A glutamate in a surface loop stood out at the site studied here, on a DUF4325 domain-containing protein from Streptococcus suis. The starting nanobody met it with four side chains. All structures and effects were determined by computation, not by experiment.

Target sequence: MITIRLNFKKSLIAISGREFGKDVYRNQIRNYLVGNEPVSLEFPDNIEAVASSFPQGLFSEELEKIGYEGVRKKYSVHSNVDGFVENFWESFE

Starting nanobody: DVQLQASGGGSVQAGGSLRLSCVASQNILSLQVMGWYRQVPGSQRERVALILDNTPFFAGSVEGRFTISRDNAKNSIYLQMNNLKPEDSAVYYCRANDDSDYWGQGTQVTVSS

This is the structural model for those sequences.
């Protein structure tokens, strides 16, 4: 299990954008991956909303490699914000 | 500097409905996210609903009962609160966020059983 604590500007309460998602993957995730080892992504408490374009960008490279079901098996999301995790995965579908 | 004016609070019996309005002093298209928070005395403000790129996000306790919408022509967002419960009683605050964080004054919602 690899745990990655994602970092965002402290003044943000919402994240969106396919290109922003791709940037976060490249800058904060890609270099820590070990084969197909499971990954836990921890979102900071200041992020309260995520538009669907963000996870689509975030997982764009992984979708090409392992598909949707592969991403759902490999990645878990953690947040202390009520409803965040459910919303994150619902917006990805 | 963005100014937010919230209105529409009041007293209603359980099962009733209220509609809150929030008007921004400038074009809301420049605001990344807007929404509603609520607070009871002695507690922290809690998220009720946000709207980001016309997509709503709700706290679990209000999902299915509340809806949020925006009207860009009126620089406004709205919170439609249906099937109100006594636990929905709180001061409701409008929030807008971009690079800065803006809050309106509160509007009291009181739901009696």
């Amino acid at each position: 299990m690899i745990t990655i604590r994602l970092n965002f500007k402290k003044s943000l309460i919402a994240i969106s954008g396919r290109e922003f998602g791709k940037d976060v993957y490249r800058n904060q995730i890609r270099n820590y991956l070990v084969g197909n080892e499971p990954v836990s992504l921890e979102f900071p408490d200041n992020i309260e909303a995520v538009a669907s374009s963000f996870p689509q960008g975030l997982f764009s490279e992984e979708l090409e490699k392992i598909g949707y079901e592969g991403v759902r098996k490999k990645y878990s999301v953690h947040s202390n914000v009520d409803g965040f995790v459910e919303n994150f995965w619902e917006s990805f579908e | 500097d963005v100014q937010l004016q919230a209105s529409g609070g009041g007293s209603v019996q359980a099962g009733g409905s209220l509609r809150l309005s929030c008007v921004a002093s400038q074009n809301i298209l420049s605001l990344q996210v807007m929404g509603w928070y609520r607070q009871v005395p002695g507690s922290q403000r809690e998220r009720v609903a946000l709207i980001l790129d016309n997509t709503p996000f709700f706290a679990g306790s209000v999902e299915g009962r509340f809806t949020i919408s925006r009207d860009n022509a009126k620089n406004s967002i709205y919170l439609q609160m249906n099937n109100l419960k006594p636990e929905d009683s709180a001061v409701y605050y409008c929030r807008a966020n971009d690079d800065s964080d803006y809050w309106g004054q509160g509007t009291q919602v009181t739901v009696s059983s």

With each chain numbered sequentially, that glutamate was target Glu48. It formed a salt bridge with binder Arg95, accepted a hydrogen bond from binder Tyr37, and lay against binder Arg47 and Leu50. All mutations were made in the binder, in its recognition loops (CDRs).

## Design 1: N97Y

N97Y replaced a CDR3 asparagine that hydrogen-bonded to the backbone of target Ser11 and rested on Ile13. The variant showed a predicted loss in affinity relative to the starting nanobody and was dropped. It could not be placed reliably on the target, leaving the cause unclear.

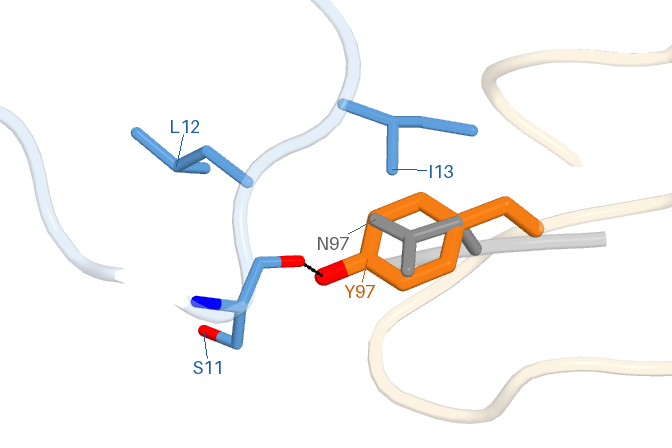
N97Y beside target Ser11, Leu12 and Ile13, with the old side chain gray, the new one orange and target residues blue. Only one of the repeated predictions is pictured each time, with dashes for its possible hydrogen bonds; the text goes by what most predictions agree on, which may be fewer bonds.

## Design 2: R95H

R95H changed the CDR3 arginine that paired with target Glu48 and touched Ile13. In the calculations it appeared to compromise binding, so arginine stayed. No dependable pose emerged, but histidine, shorter and mostly uncharged, probably could not maintain the salt bridge.

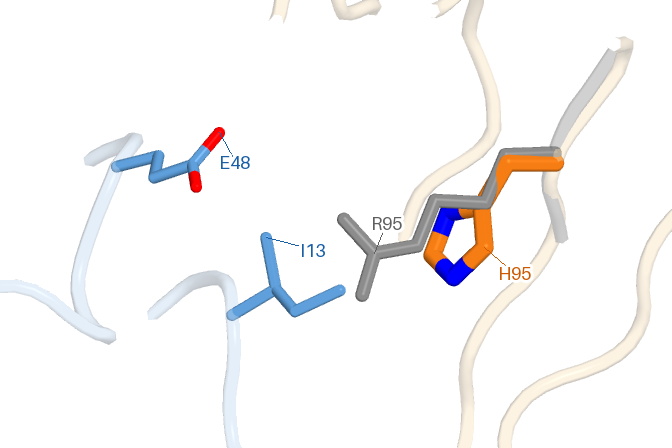
R95H with target Ile13 and Glu48.

## Design 3: T55E

T55E altered a CDR2 threonine that had no lasting contact with the target. The binder bearing it was predicted to stick better than the starting nanobody and became the best design so far. Glu55 lay against target Ala51 and Ser52, hydrogen-bonding to the serine's backbone and side chain. Its extra length probably brought a good acceptor within reach of these donors.

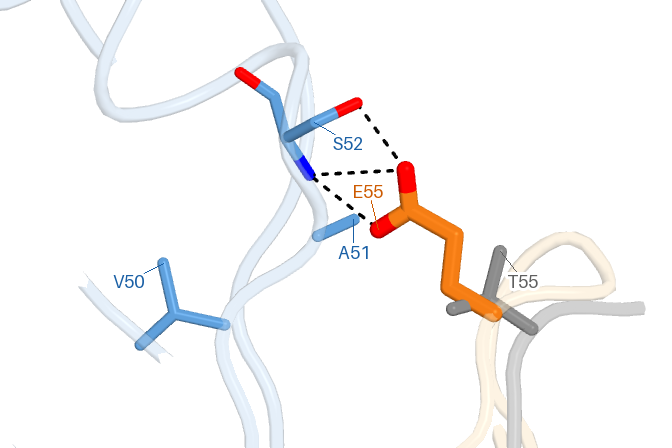
T55E with target Val50, Ala51 and Ser52.

## Design 4: F58Y

F58Y added a hydroxyl to a CDR2 ring that only grazed target Asp82, Gly83 and Asn87. With tyrosine swapped in, modelled binding ended up much like that of the best design so far, which was retained. Tyr58 merely brushed target Asn87, and its hydroxyl apparently found no partner.

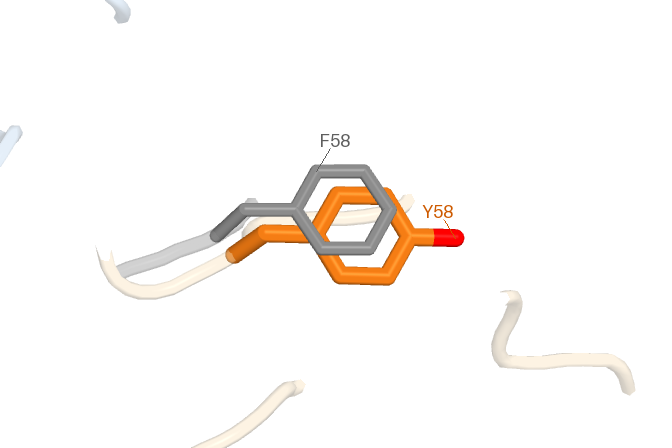
F58Y, with no target residue near enough to draw.

## Design 5: Q32Y, L50I and L52R

Q32Y replaced a CDR1 glutamine hydrogen-bonded to the backbone of target Ala14. In CDR2, L50I changed a leucine touching target Glu48, and L52R another lying on target Ala14, Ala49, Val50 and Ala51. The variant showed a large predicted loss in affinity and was discarded. Its placement was uncertain. A charged arginine on that nonpolar patch was a plausible cause, though no mutation was tested alone.

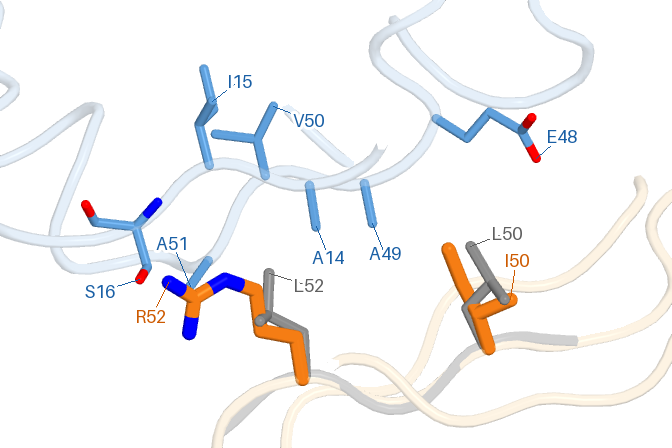
L52R and L50I laid onto the earlier pose, with target Ala14 to Ser16 and Glu48 to Ala51.

## Design 6: E55Y, R95Y and N97M

E55Y replaced the glutamate bonded to target Ser52, R95Y the arginine paired with target Glu48, and N97M the asparagine against target Ile13. Together they appeared to compromise modelled binding severely, and none was kept. No reliable pose was found. Losing two polar anchors probably mattered, but the individual effects could not be separated.

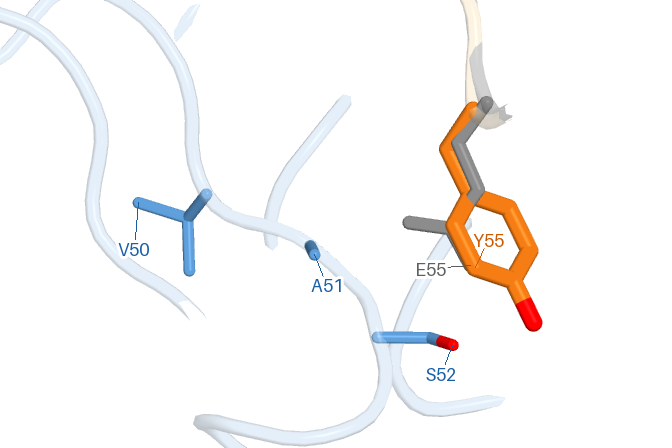
E55Y laid onto the earlier pose, with target Val50, Ala51 and Ser52.

## Design 7: L52F

L52F put a ring in place of the CDR2 leucine covering target Ala14, Ala49, Val50 and Ala51. This binder was predicted to hold on better than the best design so far and succeeded it. Phe52 touched target Ala14, Ile15, Ser16 and Ala51, suggesting that a broad ring suited this mostly nonpolar surface. Elsewhere, binder Arg47 gained hydrogen bonds to target Asn87 and the Glu48 backbone, while binder Val33 and Leu50 lost their packing.

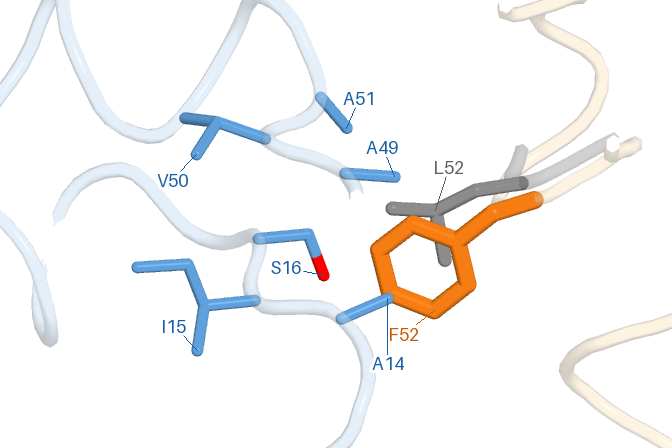
L52F with target Ala14 to Ser16 and Ala49 to Ala51.

## Design 8: F58Y

F58Y was tried alongside binder Phe52, with the old ring still skimming target Asp82, Gly83 and Asn87. The swap left predicted binding about level with the best design so far and was not adopted. Tyrosine made the same faint contacts.

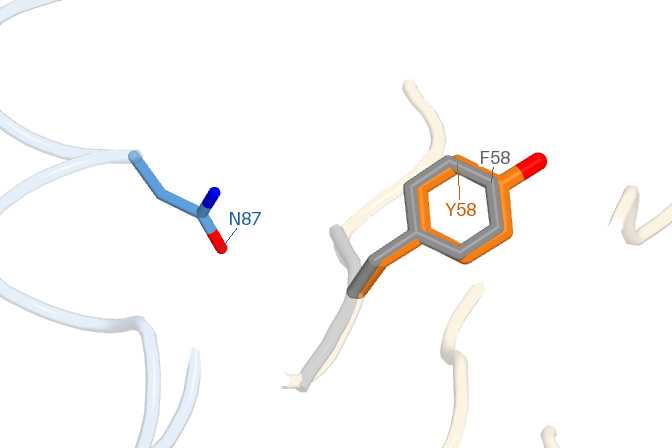
F58Y with target Asn87.

## Design 9: F57I

F57I removed a CDR2 ring seated on target Ala49, Val50 and Asn87. The variant showed a large computed loss in affinity, so phenylalanine remained. No pose could be trusted, but the shorter, branched isoleucine probably could not cover the same surface.

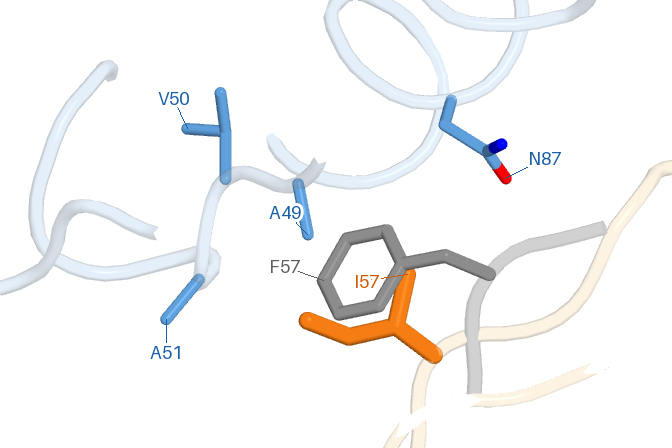
F57I with target Ala49, Val50, Ala51 and Asn87.

## Design 10: L29S, N97Y and D99G

L29S in CDR1 and D99G in CDR3 changed residues then lacking stable target contacts, while N97Y replaced the asparagine on target Ile13. In the calculations the trio appeared to boost binding, and all three were carried forward.

Tyr97 touched target Ile13 and hydrogen-bonded to the Ser11 backbone, whereas binder Ser29 and Gly99 made no lasting contact. Binder Val33 regained contact with target Ile13 as binder Arg95 lost it. N97Y alone had fared worse in the starting nanobody, so context seemed to matter, but no single mutation could be credited.

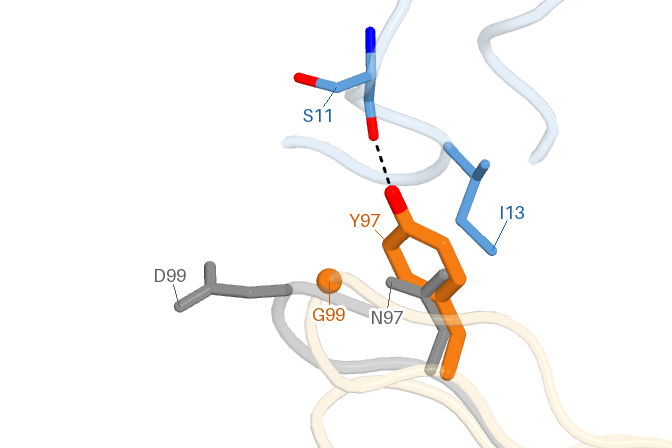
N97Y and D99G with target Ser11 and Ile13.

## Design 11: L50K

L50K replaced a CDR2 leucine that by now only brushed target Glu48 and Ala49. The binder bearing it was predicted to stick far worse than the best design so far and was set aside. It had no convincing pose. Despite the nearby glutamate, burying a charge here may have cost more than any pairing returned.

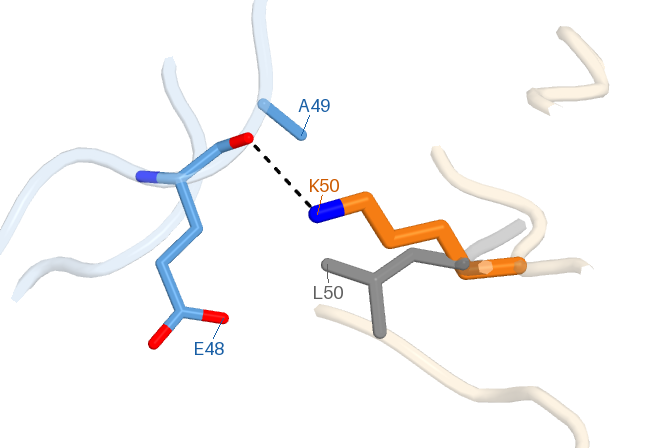
L50K with target Glu48 and Ala49.

## Design 12: F58Y

F58Y returned when the backbone of binder Phe58 was hydrogen-bonded to target Asn87. With tyrosine in place, expected binding roughly matched the best design so far, which stood. The bond persisted, presumably because it did not depend on the side chain.

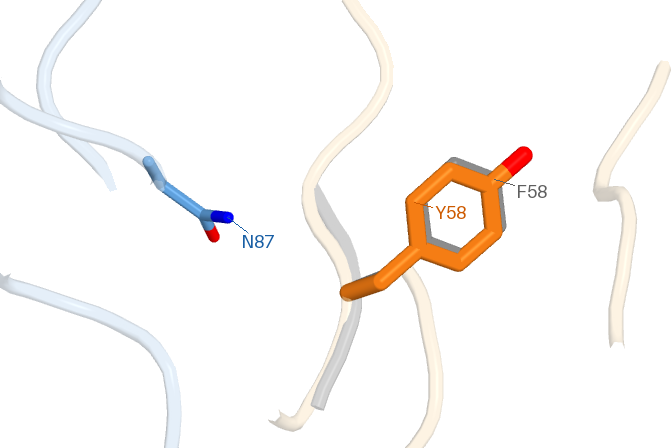
F58Y beside target Asn87.

## Design 13: E55T

E55T restored threonine in place of the glutamate that touched target Ala51 and bonded to Ser52. The variant showed a large predicted loss in affinity, and glutamate was kept. Thr55 made no stable contact. New packing of binder Phe52 on target Ala49, and binder Arg95 on target Ile13, did not compensate, which pointed to the value of the lost hydrogen bonds.

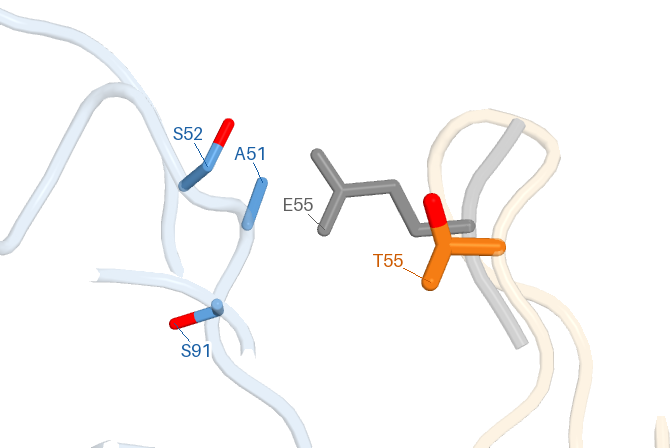
E55T with target Ala51, Ser52 and Ser91.

## Design 14: P56I

P56I replaced a CDR2 proline with no persistent target contact. It appeared to boost computed binding and was carried forward. Ile56 made no steady contact either, but binder Ala59 now rested on target Asp82, and binder Ser61 hydrogen-bonded to that aspartate through backbone and side chain. Removing proline's constraint may have let the following segment settle closer.

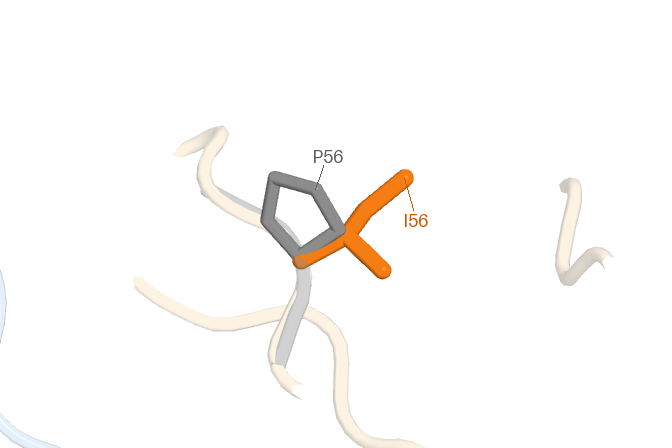
P56I, with no target residue near enough to draw.

## Design 15: F57M

F57M substituted a flexible chain for the ring on target Ala49, Val50 and Asn87. This binder was predicted to stick far worse than the best design so far and was dropped. Met57 still touched target Ala49 and Asn87, but contact with target Val50 passed to binder Phe52. Target Asp82 lost binder Ala59's packing and Ser61's backbone bond. As with isoleucine, nonpolar character seemed insufficient without the ring's shape.

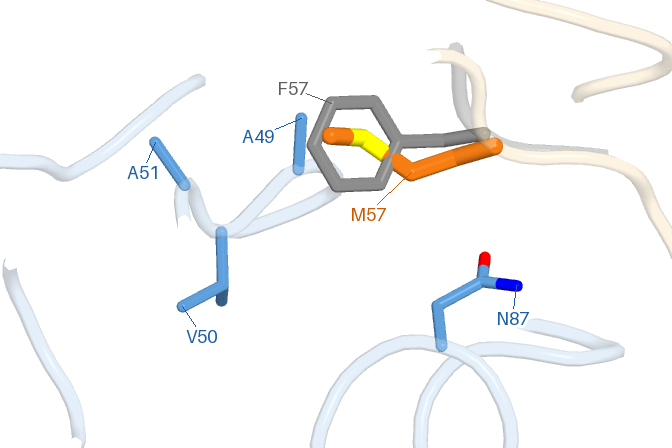
F57M with target Ala49, Val50, Ala51 and Asn87.

## Design 16: F58Y

F58Y was tested alongside binder Ile56, with the old residue's backbone still bonded to target Asn87. After the swap, predicted binding ended up about equal to that of the best design so far, and phenylalanine stayed. The backbone bond survived, and the hydroxyl added no contact.

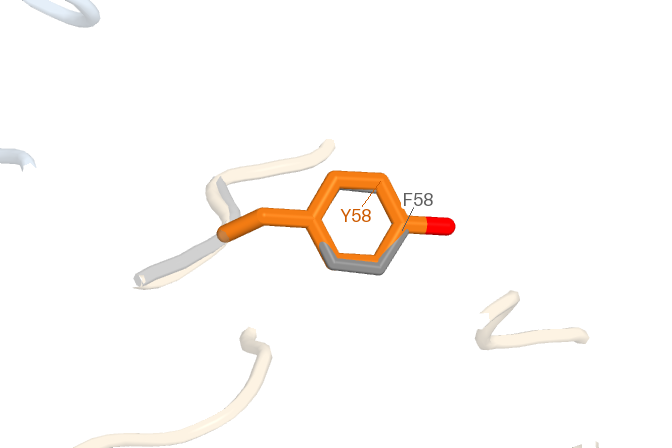
F58Y, with no target residue within drawing distance.

## What the predictions favored

Design 14 was the best overall, carrying L29S, L52F, T55E, P56I, N97Y and D99G. It was predicted to bind far better than the starting nanobody, with a confidently modelled interface.

Final sequence: DVQLQASGGGSVQAGGSLRLSCVASQNISSLQVMGWYRQVPGSQRERVALIFDNEIFFAGSVEGRFTISRDNAKNSIYLQMNNLKPEDSAVYYCRAYDGSDYWGQGTQVTVSS

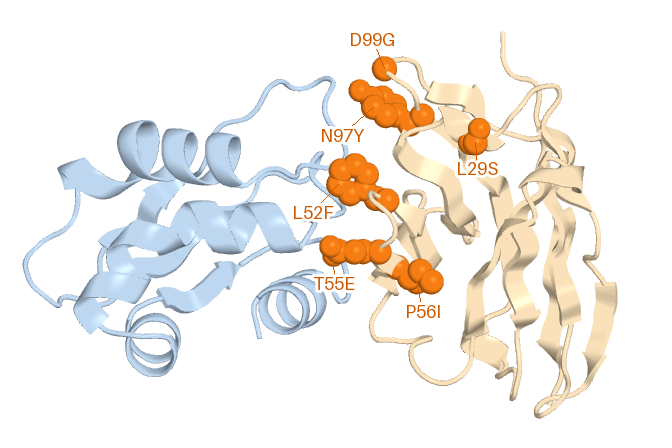
The final complex, with the target pale blue, the binder pale orange and side chains differing from the start as orange spheres.

The predictions favored aromatic packing flanked by polar anchors. Binder Phe52 and Phe57 covered the target's nonpolar patch around Ala14 and Ala49 to Ala51. Binder Glu55 supplied acceptors for target Ser52, while binder Arg95 and Tyr37 met target Glu48 with a positive charge and a hydroxyl. Isoleucine was preferred to proline at binder position 56, apparently by improving neighboring contacts with target Asp82. Binder Tyr97, on target Ile13, was favored only in combination with other mutations, and binder position 58 accepted phenylalanine or tyrosine alike.

The predictions argued against giving up the binder's ring at 57, glutamate at 55 or arginine at 95, and against lysine at 50. Arginine at 52 was also suspect, though never tested alone.